# Minibinder mutants against a DUF4336 domain-containing protein

The target was a DUF4336 domain-containing protein from Betaproteobacteria.

Target sequence: MQGSARGWKVFDSQIPILTCEYSFGPGSATALAVGGSGGLVVVSPPCRVSEAVFDDLSSHGAVRALVASNAFHYLGMANWKAHFPDAALFAPAQSIARVEKHSRLSGIRPLAEATAITCPGVDLIDMPHYKTGEALVRIRTDRGIVWYVTDVIMNLPSLPSNPIIRTMFRMSRSAPGLKFNNIAPLFMMADKTAVRRWLADEFRKAPPRWLIAAHGDIVDFSANPNAQALFGV

Starting binder: GLREFRALLASVDDDSELADFARNLAVFSYLVVEANGIDPDTPAGRRLVLDLAEDGTLIFFQTFHEIDPEDVAHIRRFFDRLRQ

Modelled complex:
Amino acid sequence: MQGSARGWKVFDSQIPILTCEYSFGPGSATALAVGGSGGLVVVSPPCRVSEAVFDDLSSHGAVRALVASNAFHYLGMANWKAHFPDAALFAPAQSIARVEKHSRLSGIRPLAEATAITCPGVDLIDMPHYKTGEALVRIRTDRGIVWYVTDVIMNLPSLPSNPIIRTMFRMSRSAPGLKFNNIAPLFMMADKTAVRRWLADEFRKAPPRWLIAAHGDIVDFSANPNAQALFGV
Amino acid sequence: GLREFRALLASVDDDSELADFARNLAVFSYLVVEANGIDPDTPAGRRLVLDLAEDGTLIFFQTFHEIDPEDVAHIRRFFDRLRQ
């Protein structure tokens, strides 16, 4: 059976940082693999993957941990755990119950306990004020800071094609381009103002050079400094 | 009117994330149906509203979130209860 996921692209070879685009039916996302203590940490493990995708990643290092980035990006967790049975499992604290139920996994640990599996400069941050949980991955590299985000921010090149969803995104101003997901407050956030203030503060404290979005294109803030305006800076 | 429709949405005892989204999309669909000249408070108009909301909820989650058959069944049951 052919998988829908593409192979791993190298974003940074030193840490490393790798990305993989994958599909889950009509939808798609970008997964992240990043260097950690004794191997790789895979964030939002791609679902519906072939053996070649596992082999390609294994050529970059042993898989040591699997992270569901929120309560709704988990379909790959069980298959990746079966393939890498020694990998530790993590999710944002508020995501754990739903991910365990739907993936039929146990032993998923909160992101606060992930310090033993990351290396210096790689942070798996449990985003505050997020009702269902959302991870922010922050990676310090010699070339700049990288953020990885899942559903809080998207960078879609165009509006979705379905007419109802297209209207929702247009009226909420959630696409196109680098936007906060203004639909997420409907079910995922306790307080969108607090989430956005927290993100702006984190941006100001240690500005990323790049943002890798699960949904949409990578942002290079040095090449497009006007995109920083999203964070009030 | 819309107040009575919101009361219908609230009448289903379901506090899940899926139900939260579905209720909000149902309100949005109500307003879209009304804006297109169809009375959403007739039996036919209400059915159209709920059908659009169910389809929109499923399409949104299947496009941007990794949901499984249990989630799909949950969304469909939520809208079935509203149709009772």

All structures and binding effects here were computed, and experiments might tell a different story.

## Helix 3, the adjoining loop and helix 4

The first mutant combined Phe61Ile and Phe64Asp in the binder's helix 3, and predicted affinity fell sharply. Phe61 had rested against target Phe72 and Phe187, while Phe64 sat among target Met154, Leu156, Pro160, Phe169 and His215. The mutant could not be placed reliably on the target, so its contacts were unknown. Burying a carboxylate in that largely nonpolar pocket would probably be costly, though either mutation could have contributed. The starting design remained the incumbent, the best so far and the parent of the next mutant.

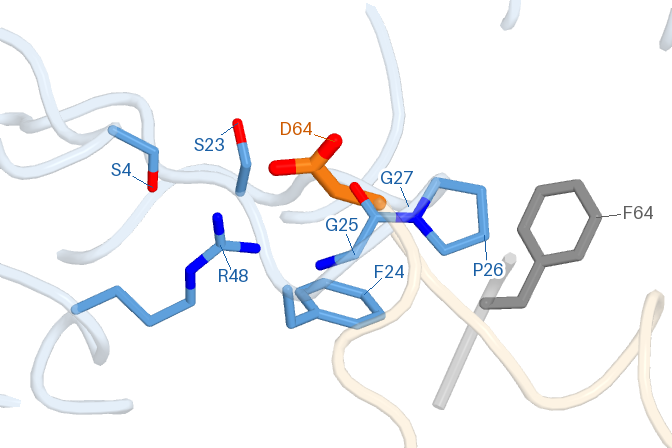
Phe64Asp, with the mutant laid onto the earlier design's pose, showing the old side chain in gray, the new one in orange and target residues including Phe24, Pro26 and Gly27 in blue. Dashes in these pictures mark polar contacts in a single prediction; the description keeps to bonds found in a majority of the models.

Asp71Leu, in helix 4, was predicted to be severely damaging. The aspartate had formed a salt bridge with target Arg98 and hydrogen bonds with target Tyr74 and His102. Leucine, whose side chain can do neither, only grazed the arginine, and binder Glu66 also lost hydrogen bonds. This polar patch seemed to need a charged or hydrogen-bonding partner.

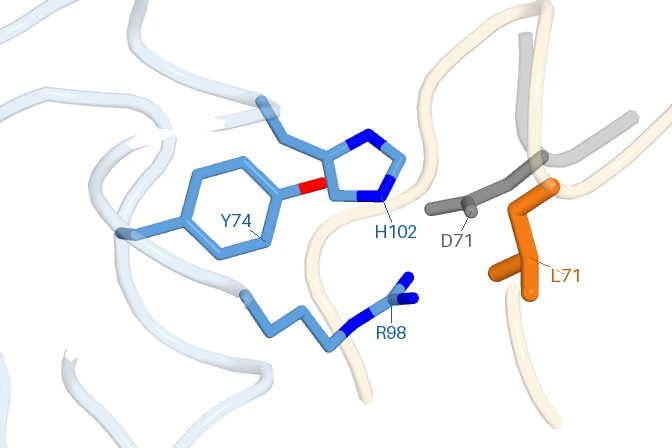
Asp71Leu beside target Tyr74, Arg98 and His102.

Pairing Gly56Met in helix 3 with Glu66Trp in the following loop gave much lower predicted affinity. Glu66 had hydrogen-bonded to target Tyr22 and His73 and to the backbone of target Tyr74 and Leu75. Tryptophan gave up that network for a glancing contact with Tyr74, while position 56 stayed marginal with either residue. The lost glutamate was the likelier cause, although the pair did not isolate it.

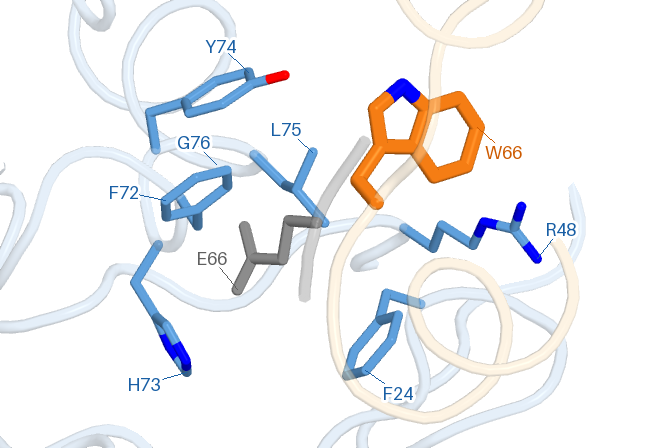
Glu66Trp with target Phe24 and the stretch from Phe72 to Gly76.

Phe61Lys with Phe64Ile was computed to be strongly unfavorable. Lysine made little contact with target Phe72 and Phe187. Isoleucine kept the backbone hydrogen bonds to target His73 and His215 and still met Phe169, but no longer reached Met154, Leu156 or Pro160. Hydrophobic character alone may not have been enough in a pocket that a ring had filled.

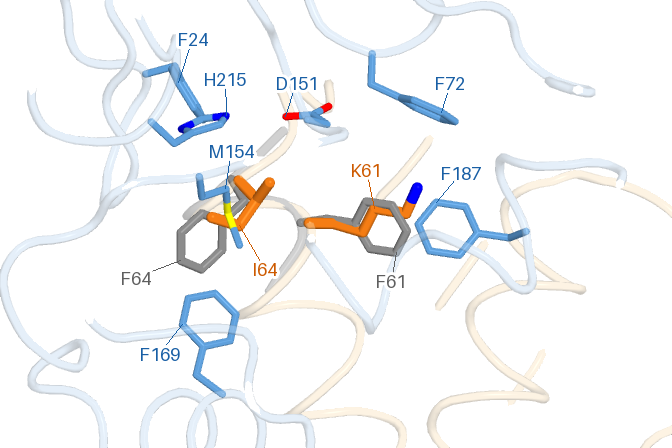
Phe64Ile and Phe61Lys among target Phe72, Met154, Phe169, Phe187 and His215.

## Helix 2 and its neighbors

With Glu17Pro, in helix 2, predicted affinity rose, and this mutant became the incumbent. Proline retained the glutamate's contacts with target Thr132 and Phe187 and added Phe72, although binder Phe21 slipped off target Leu186. The glutamate had made no salt bridge to the target, so removing an unpaired charge beside an aromatic surface may have mattered more than the added contact.

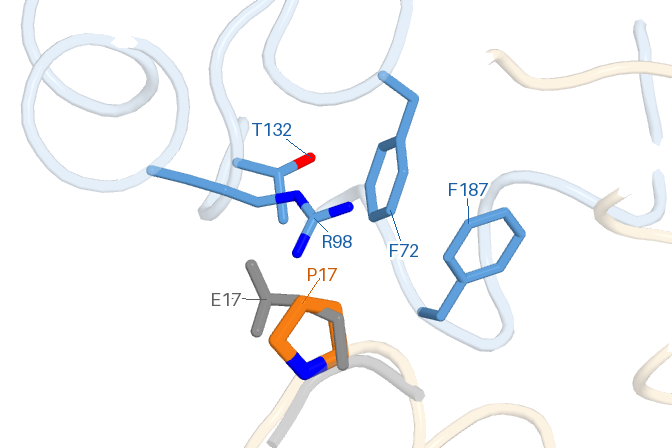
Glu17Pro near target Phe72, Arg98, Thr132 and Phe187.

Asn24Gly in helix 2, together with Glu66Pro in the loop, was predicted to be harmful. Glycine lost most of the asparagine's contact with target Leu186. Proline still lay against target Phe24 and Leu75 but made none of the glutamate's hydrogen bonds. That loss offered one explanation, and glycine's tendency to destabilize helices another.

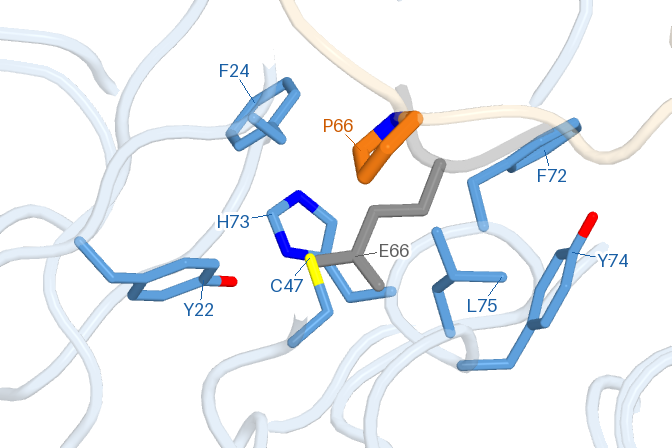
Glu66Pro with target Tyr22, Phe24, His73, Tyr74 and Leu75.

Leu25Val, also in helix 2, lowered predicted affinity. Leucine had leaned on target Met168, which the shorter valine scarcely reached. With these neighbors around it, valine apparently found nothing to replace that packing.

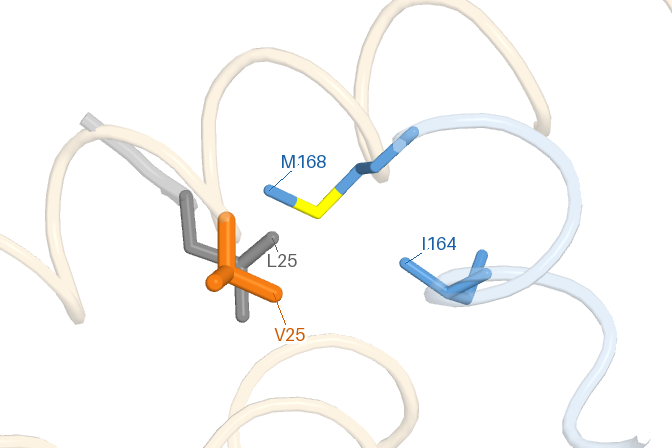
Leu25Val opposite target Ile164 and Met168.

The next mutant carried Asn24His and Phe28His in helix 2 and Ile59Asp in helix 3, a combination predicted to be advantageous. Phe28 had touched target Thr167 and Met171. His28 instead nestled against target Ile164, Thr167 and Met168, hydrogen-bonding to Thr167 and the Ile164 backbone. Position 59 switched from target Ile165 to Asn162, while position 24 stayed on Leu186. Binder Leu25 and Val32 also gained contact with target Ile164, suggesting a closer fit along that target helix. All three mutations passed into the new incumbent.

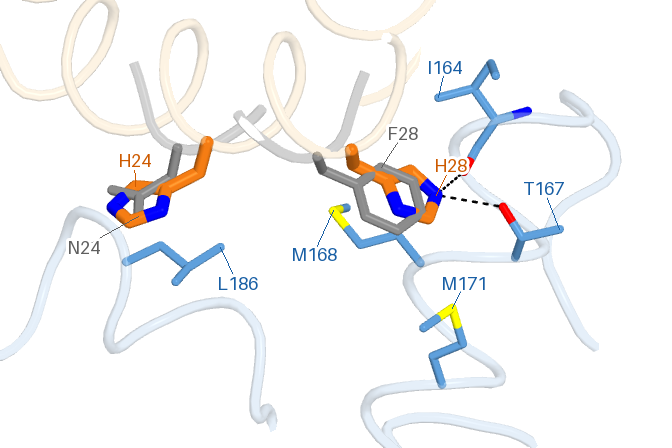
Phe28His and Asn24His with target Ile164, Thr167, Met168, Met171 and Leu186.

The reversion His24Asn was predicted to be harmless, leaving the design about level. Either side chain lay against target Leu186, so the preceding gain probably came from position 28, position 59 or both. The incumbent kept His24.

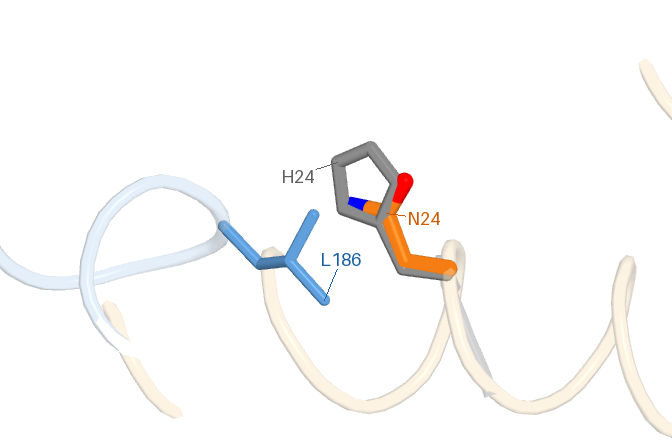
His24Asn beside target Leu186.

## The faces of helices 2 and 3 and the flanking polar contacts

Asp20Tyr, Gly56Tyr and Glu70Tyr, in helices 2, 3 and 4 respectively, together made predicted affinity fall steeply. The salt bridges from Asp20 to target Lys131 and from Glu70 to target Lys101 disappeared. Each tyrosine found a partner: Tyr20 met target Leu186 and Phe187, Tyr56 met target Ile164, and Tyr70 hydrogen-bonded to target Arg104. Binder Leu25, however, lost its hold on target Ile164 and Ile165. The new contacts apparently could not repay the lost charge pairing and disturbed packing.

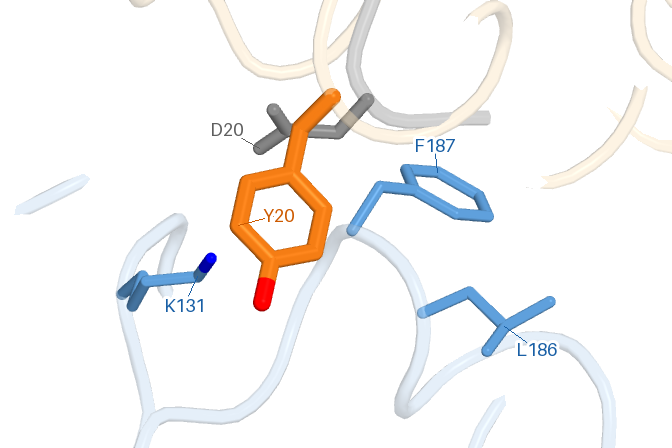
Asp20Tyr with target Lys131, Leu186 and Phe187.

Asp55Glu and Asp59Gly, both in helix 3, were jointly computed to be unfavorable. Asp55 had hydrogen-bonded to target Asn162 and Asp59 had rested against it, but neither replacement held a lasting contact with the target. Binder His28 and Val32 also came away from target Ile164. Since glutamate preserved the charge at 55, the hydrogen bond may have depended on side-chain length or on support from position 59.

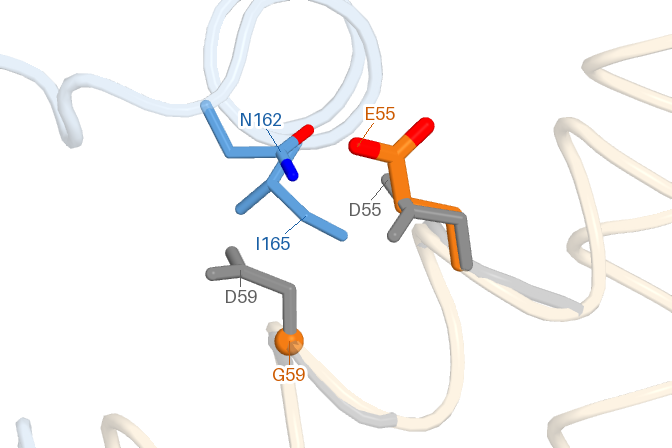
Asp59Gly and Asp55Glu near target Asn162 and Ile165.

For the mutant with Leu18Val in helix 2, Asp59His in helix 3 and His65Tyr in the loop, predicted affinity was lower. Position 18 remained peripheral, and His59 added target Ile165 to the contact with Asn162. Tyr65 kept the histidine's packing against target Phe72, Asp151 and Phe187 and added Met188, but lost the hydrogen bond to Asp151. That bond may have been worth more than the extra packing, though the mutations were not separated.

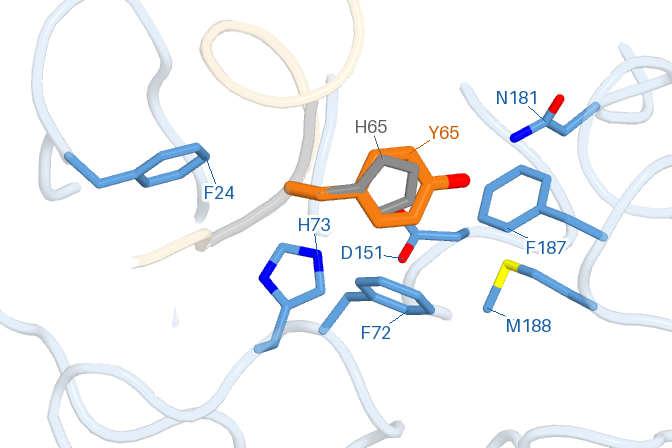
His65Tyr among target Phe72, Asp151, Phe187 and Met188.

Asp55Lys with Phe61Ile, both in helix 3, was predicted to be very harmful. Lysine lost the hydrogen bond to target Asn162, and isoleucine failed to stay against target Phe72 and Phe187. Binder Pro17, Leu25 and His28 lost interactions too, as though the disturbance had spread to helix 2. Isoleucine presumably could not match a flat ring on this aromatic surface, but the lysine may have shared the cost.

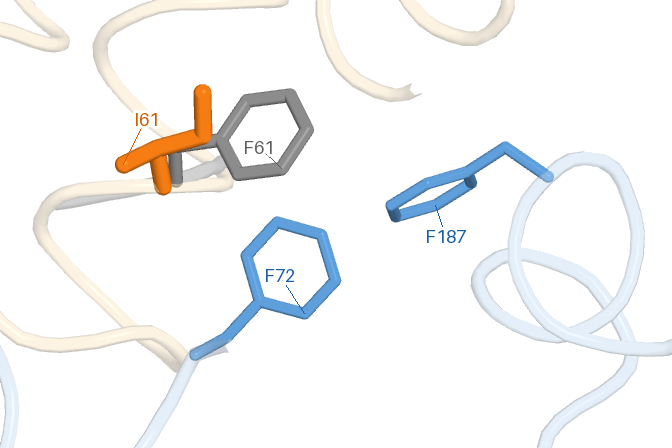
Phe61Ile facing target Phe72 and Phe187.

Combining Pro17Trp, Leu18Met and Phe61Trp was predicted to be damaging. Both tryptophans kept target Phe72 but left Phe187, with Trp17 turning to target Arg98 and Trp61 to target Met188. Met18 found no stable partner, and the salt bridge from binder Asp20 to target Lys131 broke. The larger rings may have crowded this part of the interface.

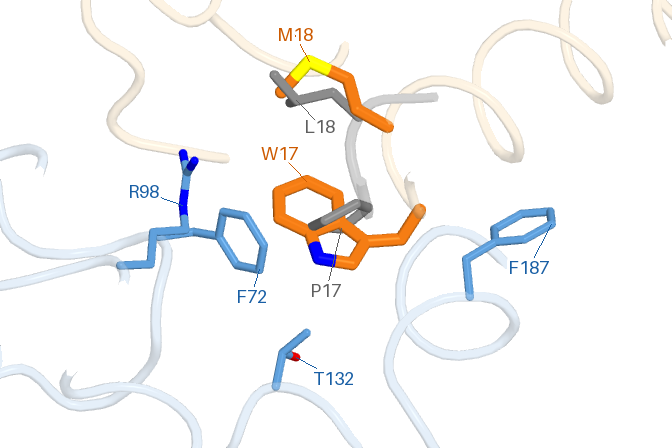
Pro17Trp and Leu18Met with target Phe72, Arg98, Thr132 and Phe187.

Pro17Asn alone was predicted to be tolerated, with essentially no change, and the incumbent retained proline. Asparagine kept target Thr132 and Phe187, trading the Phe72 contact for a hydrogen bond to the Phe187 backbone. This supported the idea that position 17 suited a compact, uncharged residue and did not specifically require proline.

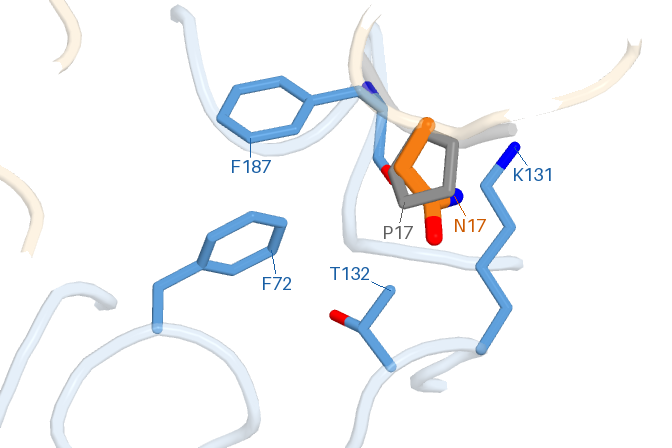
Pro17Asn near target Phe72, Lys131, Thr132 and Phe187.

Leu25Val with His28Thr, both in helix 2, raised predicted affinity and became the incumbent. Threonine lost the histidine's hydrogen bonds but stayed against target Ile164, Thr167 and Met168. Valine gave up target Ile164 while holding Ile165 and Met168. Binder Phe21, Ser29 and Val32 gained contacts with target Leu186, Ile164 and Thr167, respectively. Leu25Val had been unfavorable when Phe28 was its neighbor, so its effect may have depended on context. Shortening both side chains plausibly let the helices settle closer, although threonine might also have carried the gain alone.

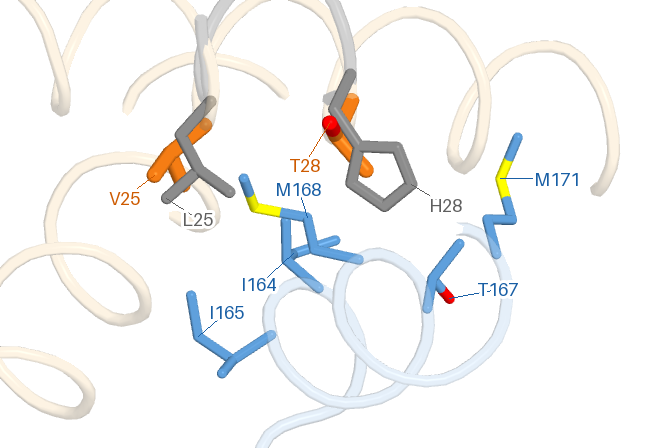
His28Thr and Leu25Val along target Ile164, Ile165, Thr167, Met168 and Met171.

His24Trp in helix 2, paired with Glu66Ile in the loop, was computed to be unfavorable. Tryptophan stayed on target Leu186, while binder Phe21 lost that contact. Isoleucine touched target Phe24, Cys47 and Leu75 without the glutamate's hydrogen bonds, and the backbone bond from binder Phe64 to target His73 also went. Again, nonpolar contact at 66 seemed a poor substitute for the polar network.

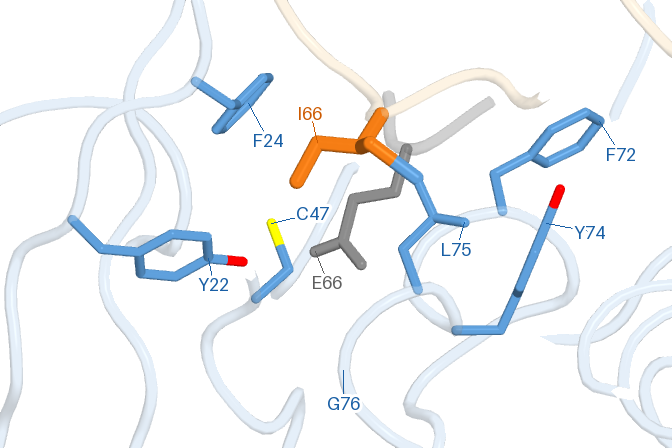
Glu66Ile with target Tyr22, Phe24, Cys47, Tyr74 and Leu75.

## The whole interface

The best design overall carried Glu17Pro, Asn24His, Leu25Val, Phe28Thr and Ile59Asp, and its predicted affinity was far higher than that of the starting binder. Its interface was modelled with confidence.

Final binder: GLREFRALLASVDDDSPLADFARHVAVTSYLVVEANGIDPDTPAGRRLVLDLAEDGTLDFFQTFHEIDPEDVAHIRRFFDRLRQ

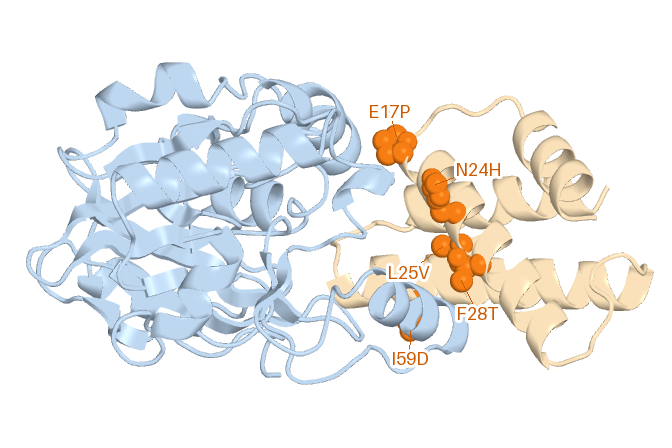
The final complex, with the target in pale blue, the binder in pale orange and the side chains that differ from the start as orange spheres.

The predictions favored an aromatic core in helix 3, with Phe61 against target Phe72 and Phe187, and Phe64 in the pocket formed by target Met154, Leu156, Pro160 and Phe169. Every mutant that replaced either ring fared worse, though always with other mutations present. Binder Phe21 and Phe60 extended this core but were never varied.

Around the core, they favored specific polar partners: Glu66 for target Tyr22 and the loop from Phe72 to Leu75, Asp71 for target Arg98 and Tyr74, and, on less direct evidence, His65 near target Asp151. Acidic residues at 20 and 70 faced target Lys131 and Lys101, and aspartates at 55 and 59 appeared to suit the area around target Asn162.

Along helix 2, the preference was for a compact neutral residue at 17, either histidine or asparagine at 24, and valine and threonine together at 25 and 28 against the target helix bearing Ile164 and Met168. The changes to avoid, by these predictions, were placing charge in the aromatic core, crowding it with tryptophans, and exchanging paired carboxylates for nonpolar or bulky side chains, even when those made new contacts.